Minibinder against a Bacillota G domain protein: interface notes

The most distinctive residue of this site is a tryptophan on a target helix, a broad aromatic surface that a small binder can cover with side chains of its own. It belongs to a G domain-containing protein from Bacillota; G domains are best known for binding guanine nucleotides. The sequence shown may be one domain of a longer protein.

Target sequence: MKVINISGNPNTGKTTLLTMLRNQVSPLPNNRFEELTNEKRDFVGVYTIDPRISSEKSNDLGRTYKIAIITEGDSAWAIHKNLNVLEGLINHNQLETQEIKCLFFTSHRLWGKTKEDITKRLSQIFGQELDRYYYATTSVHEADSEAIWRQQKRDLMDLILKEIKFP

The binder is a 75-residue minibinder built from helices joined by loops.

Starting binder sequence: QDEDEDDDKALKQFLKLYNEVMKFFKKYKKDGKKSGDDPDDLFIRFMQAFMNADMDNFPTFDAAFEKLFEAFRKQ

Computed backbone of the complex, before any changes:
Amino acid sequence: MKVINISGNPNTGKTTLLTMLRNQVSPLPNNRFEELTNEKRDFVGVYTIDPRISSEKSNDLGRTYKIAIITEGDSAWAIHKNLNVLEGLINHNQLETQEIKCLFFTSHRLWGKTKEDITKRLSQIFGQELDRYYYATTSVHEADSEAIWRQQKRDLMDLILKEIKFP
Amino acid sequence: QDEDEDDDKALKQFLKLYNEVMKFFKKYKKDGKKSGDDPDDLFIRFMQAFMNADMDNFPTFDAAFEKLFEAFRKQ
Repeated sequence: MKVINISGNPNTGKTTLLTMLRNQVSPLPNNRFEELTNEKRDFVGVYTIDPRISSEKSNDLGRTYKIAIITEGDSAWAIHKNLNVLEGLINHNQLETQEIKCLFFTSHRLWGKTKEDITKRLSQIFGQELDRYYYATTSVHEADSEAIWRQQKRDLMDLILKEIKFP
Repeated sequence: QDEDEDDDKALKQFLKLYNEVMKFFKKYKKDGKKSGDDPDDLFIRFMQAFMNADMDNFPTFDAAFEKLFEAFRKQ
């Protein structure tokens, strides 16, 4: 299972990036048990991927698979809170964790015990081998221009879509 | 050490709160006899309240637990 961590400071476009991803792969989430949203428009969701996007890699049996997205992760507390929300969502819908091929979540920079504890929690929830991927985000100020910043976000979206296409 | 030790304490308190509320839901769902309450709606309301939880908004985890618990019982 792939675990894609979008790492960066607050207000670097992490939520926007993953919101764009959700809208591209599941533009009409009509089940309140697929996605939960807080007052700040951050969300936790599990989404079914249409195999027609990746027909050669979906085994042609028409099997659907799932991805999970968590947008709020500016502290270890927020990350663990939302991992518990995701676990609750999985259990409430009686999902098999093997159906979830990718998890996308945001964080600040993770290191030391915090990184280890989050890794252990992920292993507890999913019970699978985890392939950890880290992508950094920057502010418009750090990118030296809005044009460069937008290109960085587009490049990240292309990488993210590739990870879903080939789970 | 910026966030590691403070986050570790908050995490442990948070997991304690989460586990106590999950025990409440398990008991509530098993009792089966609750007039007017949809267990799925209560789950959604709890998870939304849980997602809105913030250390800055909750001066103590005990206060957070009481607010979440009261929100469930007030329907």

Every structure and every binding outcome on this page is computed by a model; none has been measured in the laboratory.

The tryptophan is target Trp77. Near it on target helices lie His80, Lys81, Asn84, Val85, Glu87 and Gly88. Beside them, target strand residues Leu36, Thr37, Asn38, Phe43 and Val44 form a second, more hydrophobic patch, with Arg32, Phe33 and Glu39 in adjoining loops. In the starting design, binder helix 1 places Ala10 and Phe14 on Trp77 and Tyr18 on Asn84. Binder helix 2 covers the strand patch with Ile44, Met47 and Met51, while binder Asp38 and Asp41 form salt bridges with target Arg32. The loop after helix 2 brings Ala53 and Met55 to Trp77. Each step below is compared with the incumbent, the best design so far, which at first is this starting design.

Step 1 is the substitution M51W. Met51, on binder helix 2, packs on target Leu36, Thr37, Asn38, Phe43, Val44 and Val85, and its backbone hydrogen-bonds to target Lys81. The substitution is predicted to weaken binding by a large margin, and the incumbent stays. The model finds no placement of Trp51 that can be trusted, so its contacts cannot be read. Tryptophan is much bulkier than methionine, and a poor fit in this crowded spot is a plausible cause.

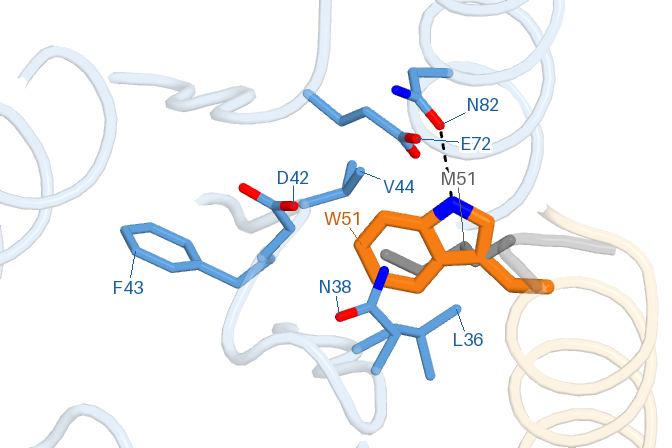
Close-up of M51W, old side chain gray and new one orange, with target residues including Leu36, Phe43 and Val44 in blue. These views use one predicted model apiece and draw its polar contacts as dashes; the description keeps to bonds found in a majority of the models.

Step 2 is D54I, in the binder loop after helix 2. Asp54 makes only marginal contact with target Trp77. The variant comes out far behind in the prediction, and the incumbent is unchanged. Again the modelled placement is too uncertain to interpret, and the slight contact of Asp54 does not explain so large a loss.

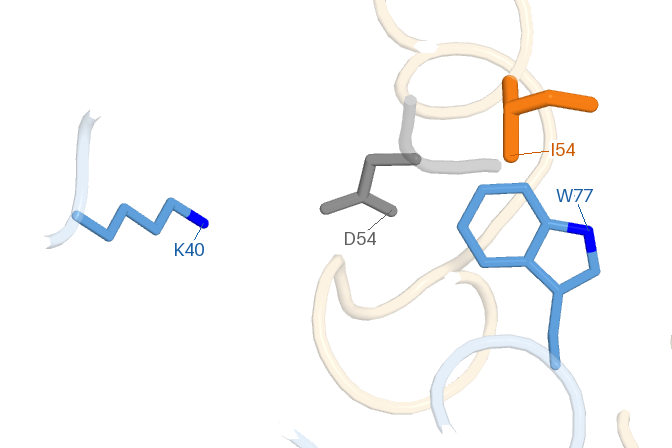
Close-up of D54I, with the variant laid onto the earlier design's pose and target Lys40 and Trp77 drawn.

Step 3 combines D8N and I44V. Asp8, on binder helix 1, sits close to target Asp117, a pairing of like charges. Ile44, on binder helix 2, packs on target Arg32, Phe33 and Leu36. Together the substitutions are predicted to be neutral, and neither is carried forward. Asn8 has no lasting contact with the target, and Val44 keeps Phe33 and Leu36 but leaves Arg32. Valine is only slightly smaller than isoleucine and just as hydrophobic, which may be why so little changes.

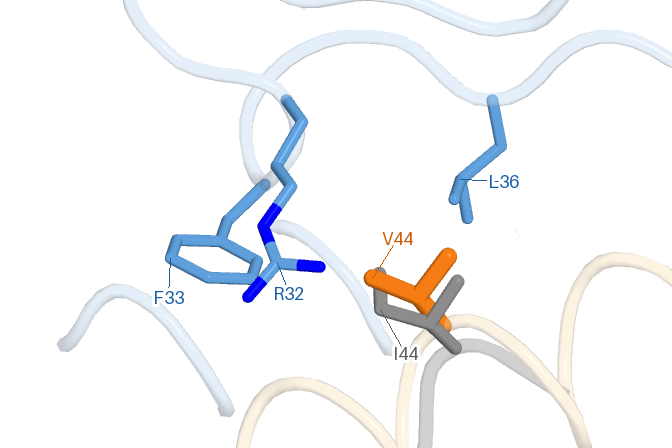
Close-up of I44V with target Arg32, Phe33 and Leu36.

Step 4 is M55F, in the binder loop that reaches target Trp77, on which Met55 packs. The prediction shows no real change in affinity, so the incumbent keeps its methionine. Phe55 packs on Trp77 as well. Both side chains are large and hydrophobic, so either probably serves as a cover for the tryptophan.

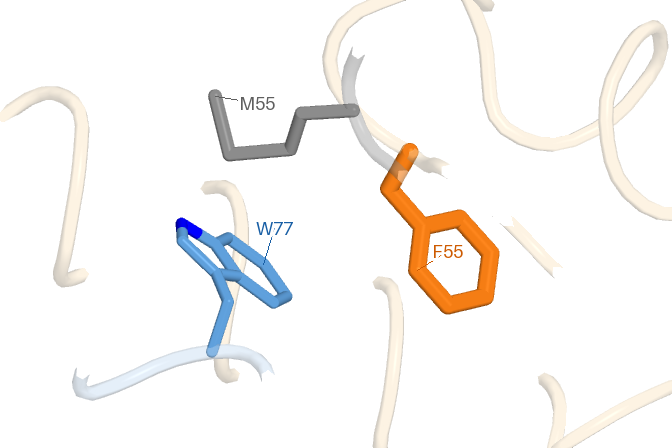
Close-up of M55F with target Trp77.

Step 5 is A10L, on binder helix 1, where the small Ala10 packs on target Trp77. This substitution is predicted to strengthen binding, and Leu10 is carried forward in a new incumbent. The partner is still Trp77. Leucine offers more hydrophobic surface than alanine, which likely suits a broad aromatic neighbor.

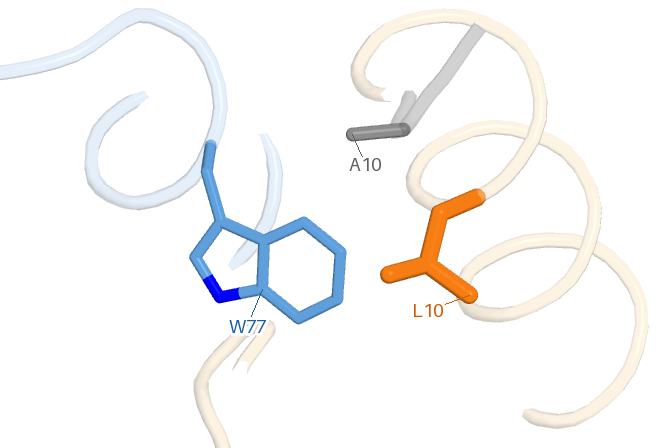
Close-up of A10L with target Trp77.

Step 6 pairs F14W with N52R. Phe14, on binder helix 1, packs on target Trp77 and Lys81. Asn52, on binder helix 2, packs on target Asn38 and Glu39, and its side chain hydrogen-bonds to the backbone of Glu39. The pair is expected to reduce affinity severely, and the incumbent stands. With no dependable pose for either new side chain, the contacts give no explanation, and the loss cannot be assigned to one substitution.

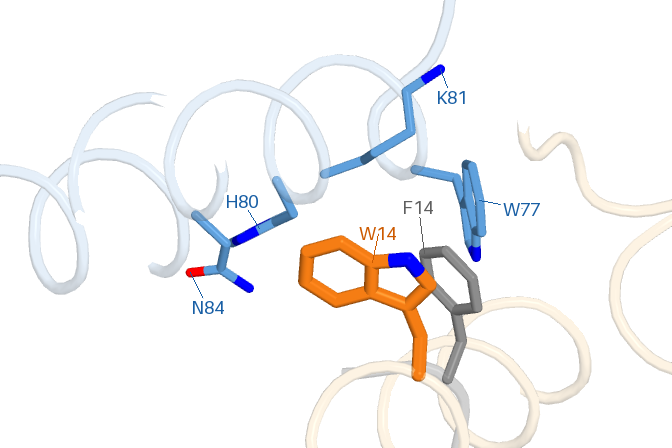
Close-up of F14W with target Trp77, His80, Lys81 and Asn84.

Step 7 returns to Met51 with M51Q. The methionine still packs on target Leu36, Thr37, Asn38, Phe43, Val44 and Val85. A large predicted loss follows, and the substitution is dropped. The Gln51 side chain hydrogen-bonds to the backbone of Leu36, Asn38 and Asp42, and the residue's own backbone keeps its bond to Lys81, but packing on Phe43, Val44 and Val85 is gone. The new polar contacts probably do not repay the lost hydrophobic ones.

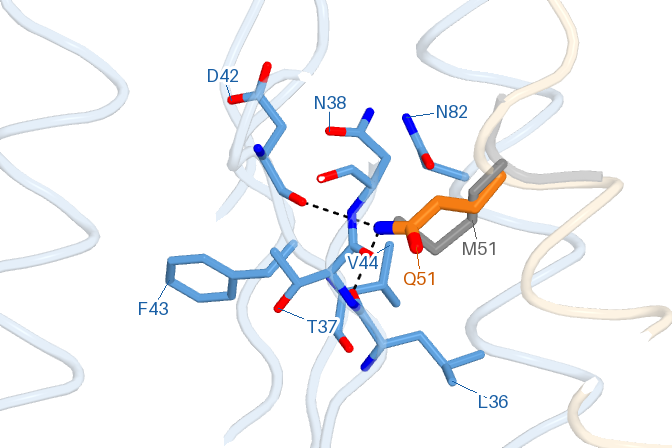
Close-up of M51Q with target residues including Leu36, Asn38, Asp42, Phe43 and Val44.

Step 8 combines K12E and A53L. Lys12, on binder helix 1, has no lasting contact with the target. Ala53, in the loop after helix 2, hydrogen-bonds through its backbone to target Trp77 and Lys81. The pair comes out ahead in the prediction, and both substitutions enter the incumbent. Glu12 still touches nothing steadily, and Leu53 keeps only the backbone bond to Lys81. Elsewhere, binder Phe14 gains packing on Asn84, while Phe43 loses Phe33 and Met47 loses Val85. These contacts do not account for the gain, nor do they show which substitution matters.

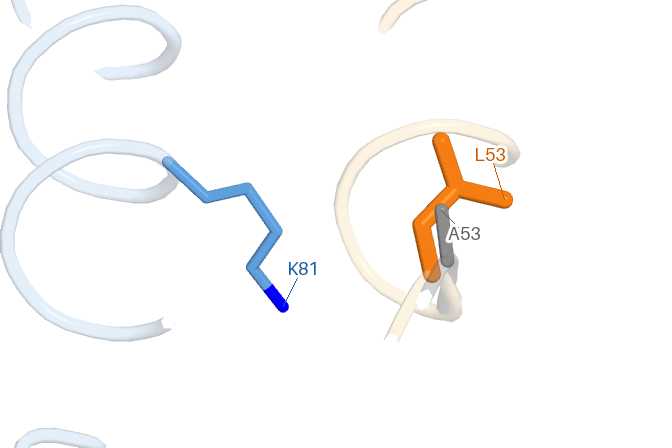
Close-up of A53L with target Lys81.

Step 9 is M47L, on binder helix 2, where Met47 packs on target Leu36. The substitution is predicted to be neutral, and Met47 remains. Leu47 reaches Gly88 and Leu89 as well as Leu36, and both Asp40 and Ile44 of the binder now pack on His92. In exchange, Asp40 loses its packing on Phe33 and its hydrogen bond to His92, and Asp41 loses its salt bridge with Arg32. The added hydrophobic contact and the lost polar ones may roughly cancel.

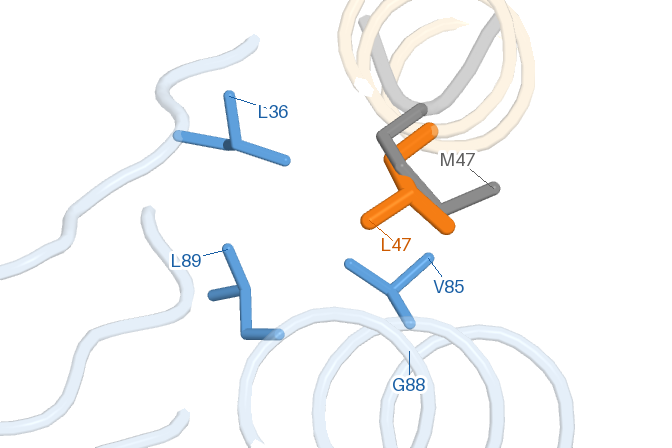
Close-up of M47L with target Leu36, Val85, Gly88 and Leu89.

Step 10 pairs Y18R with I44M. Tyr18, on binder helix 1, packs on target Asn84, and its side chain hydrogen-bonds to Glu87 and to the backbone of Asn84 and Gly88. Ile44 packs on target Phe33 and Leu36. The prediction is strongly deleterious, and the incumbent does not change. Arg18 forms a salt bridge with Glu87 but lies near the like charge of Arg121, and Met44 exchanges Phe33 for Leu89. Binder Asp8 also gains a salt bridge with Lys113. Repulsion from Arg121 may contribute, though the two substitutions cannot be separated.

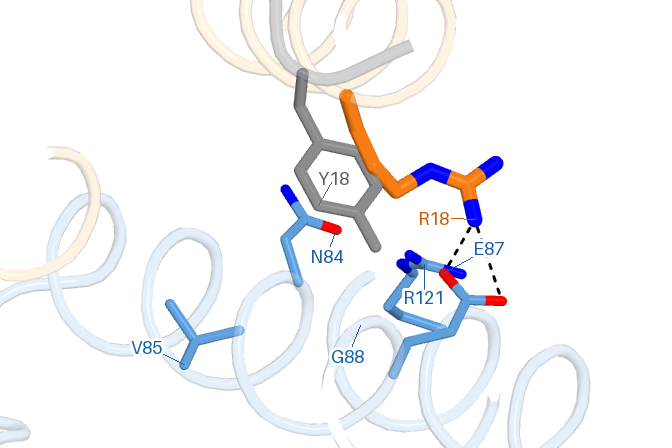
Close-up of Y18R with target Asn84, Val85, Glu87, Gly88 and Arg121.

Step 11 is Y18F, a single substitution at the same place. Tyr18 has the same packing on Asn84 and the same hydrogen bonds to Glu87 and to the backbone of Asn84 and Gly88. It is predicted to weaken binding, plainly but less drastically than the previous pair, and Tyr18 is kept. Phe18 still packs on Asn84 but makes none of the hydrogen bonds, and binder Phe14 loses its contact with Asn84. Since phenylalanine is tyrosine without the hydroxyl, the missing hydrogen bonds are the likeliest reason.

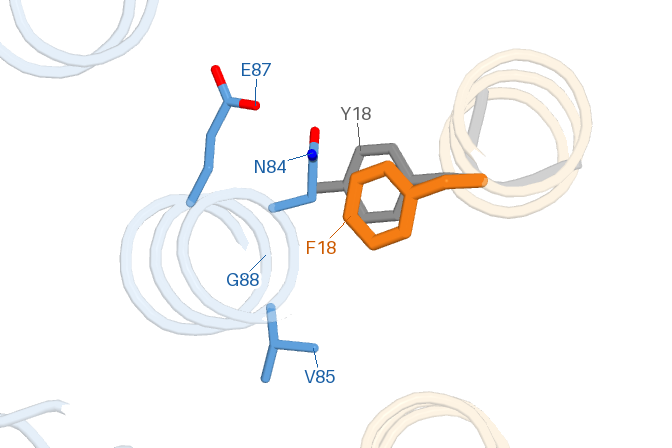
Close-up of Y18F with target Asn84, Val85, Glu87 and Gly88.

Step 12 is M55G, back in the loop where Met55 packs on target Trp77. A large loss of affinity is expected, and the incumbent holds. Gly55 scarcely meets Trp77, although binder Met47 gains packing on Val85. Glycine has no side chain to cover the tryptophan, which probably explains much of the loss.

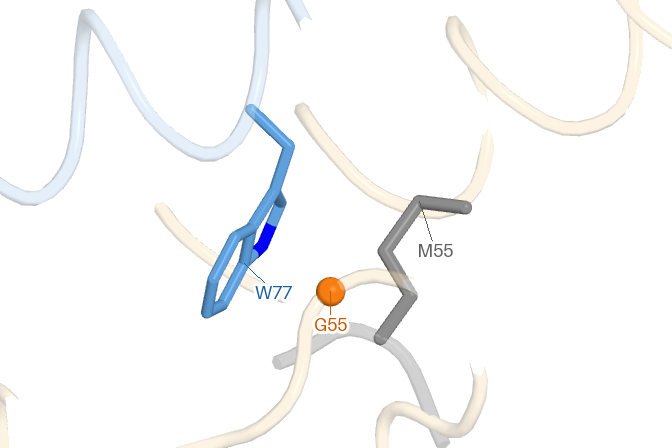
Close-up of M55G with target Trp77.

Step 13 combines L11I and K29R, both on binder helix 1. Leu11 packs on target Trp77 and His80, while Lys29 makes only passing contact with His92. The pair is predicted to be beneficial, and both substitutions are carried into a new incumbent. Ile11 adds Ala76 to its partners, and the Arg29 side chain hydrogen-bonds to the backbone of His92. Binder Asp8 now forms a salt bridge with Lys113, though still close to Asp117, and Tyr18 packs on Glu87. The added contacts fit the gain, but how it divides between the two is unknown.

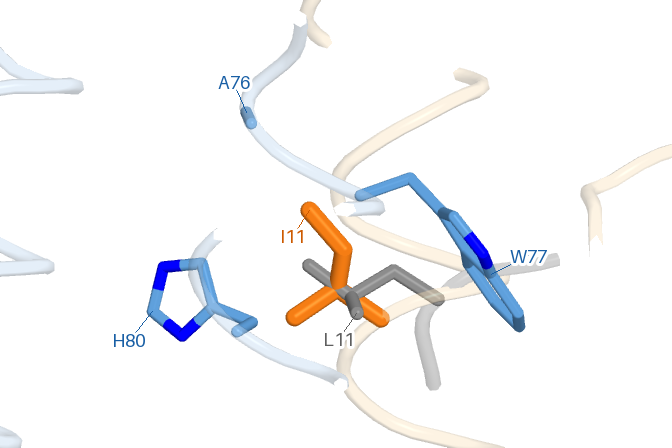
Close-up of L11I with target Ala76, Trp77 and His80.

Step 14 pairs I11E with Y18P. Ile11 packs on target Ala76, Trp77 and His80. Tyr18 packs on Asn84 and Glu87, and its side chain hydrogen-bonds to Glu87 and to the backbone of Gly88. The variant falls far behind in the prediction, and neither substitution is kept. Glu11 hydrogen-bonds to His80 but sits near the like charge of Asp117, and Pro18 retains only Asn84. The whole pose shifts, and contacts are lost elsewhere, including the salt bridge from binder Asp8 to Lys113. Proline tends to disrupt helices, which may be part of the cause, but the effects are not separable.

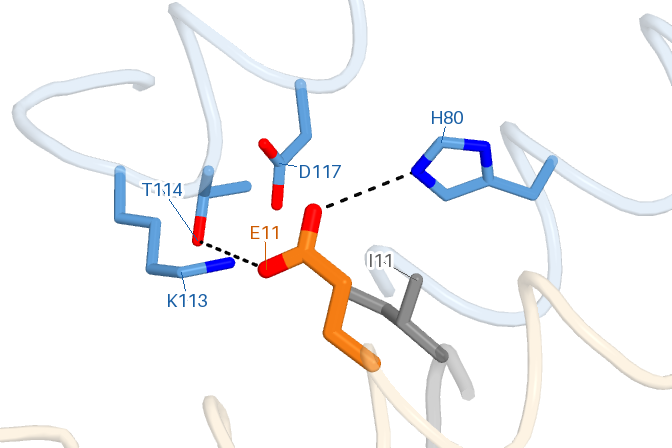
Close-up of I11E, with the old binder laid onto the new pose and target His80, Lys113, Thr114 and Asp117 drawn.

Step 15 combines F14Q and L53W. Phe14 packs on target Trp77 and Lys81; Leu53 packs on Trp77 and hydrogen-bonds to Lys81 through its backbone. Together they give a predicted loss of plain size, so the incumbent remains. Gln14 still packs on both partners and adds side-chain hydrogen bonds to Asn84 and to the backbone of Trp77 and Lys81. Trp53 keeps the contacts of Leu53, but binder Phe58 no longer packs on Trp77. Replacing an aromatic side chain with a polar one beside Trp77 could be costly, though Trp53 may share the blame.

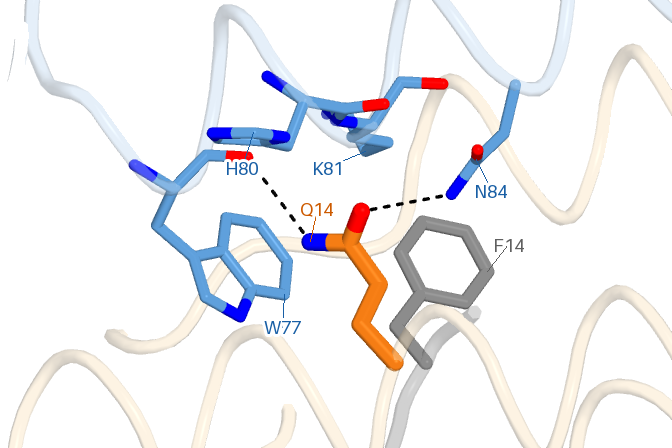
Close-up of F14Q with target Trp77, His80, Lys81 and Asn84.

Step 16 pairs F14N with R29N. Phe14 has the same two partners, Trp77 and Lys81, and the Arg29 side chain hydrogen-bonds to the backbone of target His92. The pair is predicted to be deleterious, again to a plain degree, and the incumbent is retained. Asn14 still packs on Trp77 and Lys81, whereas Asn29 has no lasting contact. Binder Phe43 gains Leu89, and Gln48 loses its hydrogen bond to the backbone of Thr37. Asparagine is smaller and more polar than phenylalanine, a possible reason, but the loss at position 29 is mixed in with it.

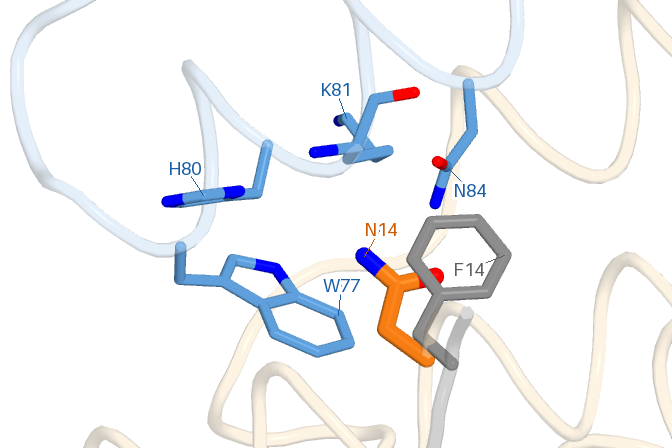
Close-up of F14N with target Trp77, His80, Lys81 and Asn84.

Step 17 is R29H, a single substitution of the arginine that hydrogen-bonds to the backbone of target His92. It is predicted to weaken binding greatly, and Arg29 stays. His29 makes no steady contact, binder Phe43 gains Leu89, and Phe58 loses Trp77. The missing hydrogen bond may contribute, but it cannot explain the size of the loss: Asn29 lacks it too, and the pair containing Asn29 fares less badly.

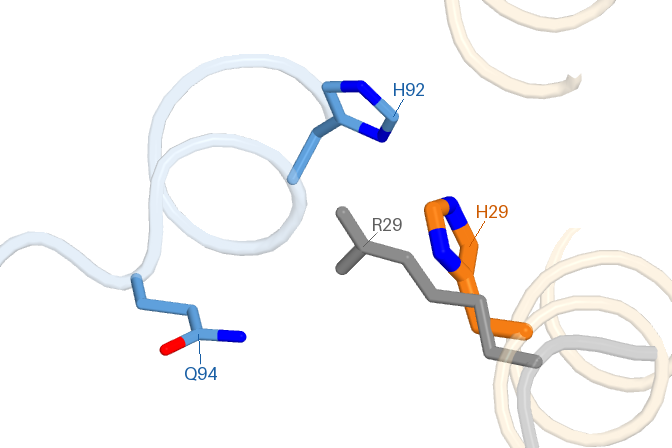
Close-up of R29H with target His92 and Gln94.

Step 18 combines M51Y and N52E. Met51 packs on target Leu36, Thr37, Asn38, Phe43, Val44 and Val85. Asn52 packs on Asn38 and Glu39, with its side chain hydrogen-bonded to the backbone of Glu39. The outcome is a large predicted loss, and the incumbent is not replaced. Tyr51 keeps every packing partner and the backbone bond to Lys81, and adds side-chain hydrogen bonds to the backbone of Asp42 and Phe43. Glu52 only grazes Asn38 and no longer bonds to Glu39. Binder Tyr18 also loses Glu87. The weakened contacts at position 52 may matter, but the pair leaves the cause open.

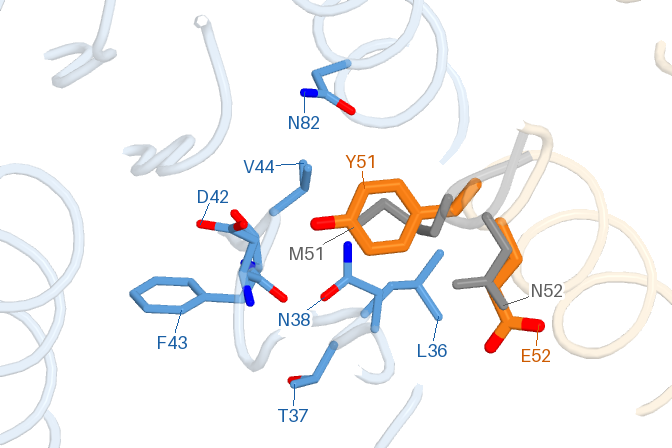
Close-up of M51Y and N52E with target residues including Leu36, Asn38, Asp42, Phe43 and Val44.

With every step told, the overall best is the incumbent formed in step 13. It carries A10L, L11I, K12E, K29R and A53L, and is predicted to bind far more strongly than the starting design.

Final binder sequence: QDEDEDDDKLIEQFLKLYNEVMKFFKKYRKDGKKSGDDPDDLFIRFMQAFMNLDMDNFPTFDAAFEKLFEAFRKQ

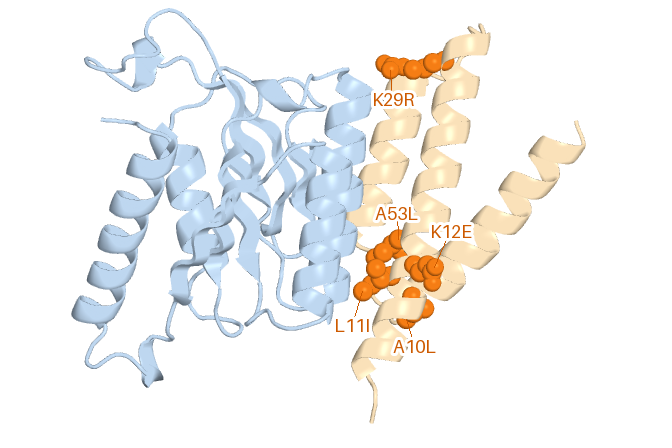
The whole final complex, target pale blue and binder pale orange, with the side chains that differ from the start as orange spheres.

What this target wants, as far as the predictions go, is first of all a hydrophobic cover over Trp77. They favor leucine over alanine at binder position 10, and a large hydrophobic side chain at 55, where methionine and phenylalanine do equally well and glycine does badly. Isoleucine at 11 and leucine at 53 belong to the best design, but each arrived with a partner, so their own shares are uncertain. Phenylalanine at 14 is the safest choice: the tryptophan, glutamine and asparagine variants all lose, though always alongside another substitution.

Against the strand patch around Leu36, Phe43 and Val44, the predictions favor methionine at 51. Tryptophan and glutamine there each cost a great deal alone, and tyrosine does no better in a pair. Positions 44 and 47 seem more tolerant of a similar hydrophobic side chain, though I44M appears in a pair that loses heavily.

Polar contacts matter at the edges. Tyrosine at 18 is favored for both its ring and its hydroxyl, since phenylalanine alone is worse. Arginine at 29 is favored over histidine, and asparagine at 52 is best left alone, although its replacements were only modelled in pairs. The aspartates at 38 and 41 face Arg32 and suit its positive charge, but neither was varied. The things to avoid are an uncovered Trp77, a polar side chain in place of Met51, and isoleucine at position 54, where the predicted loss is large and unexplained. It also seems prudent not to place negative charge near Asp117 or positive charge near Arg121 without a compensating partner, though no step tests either charge on its own.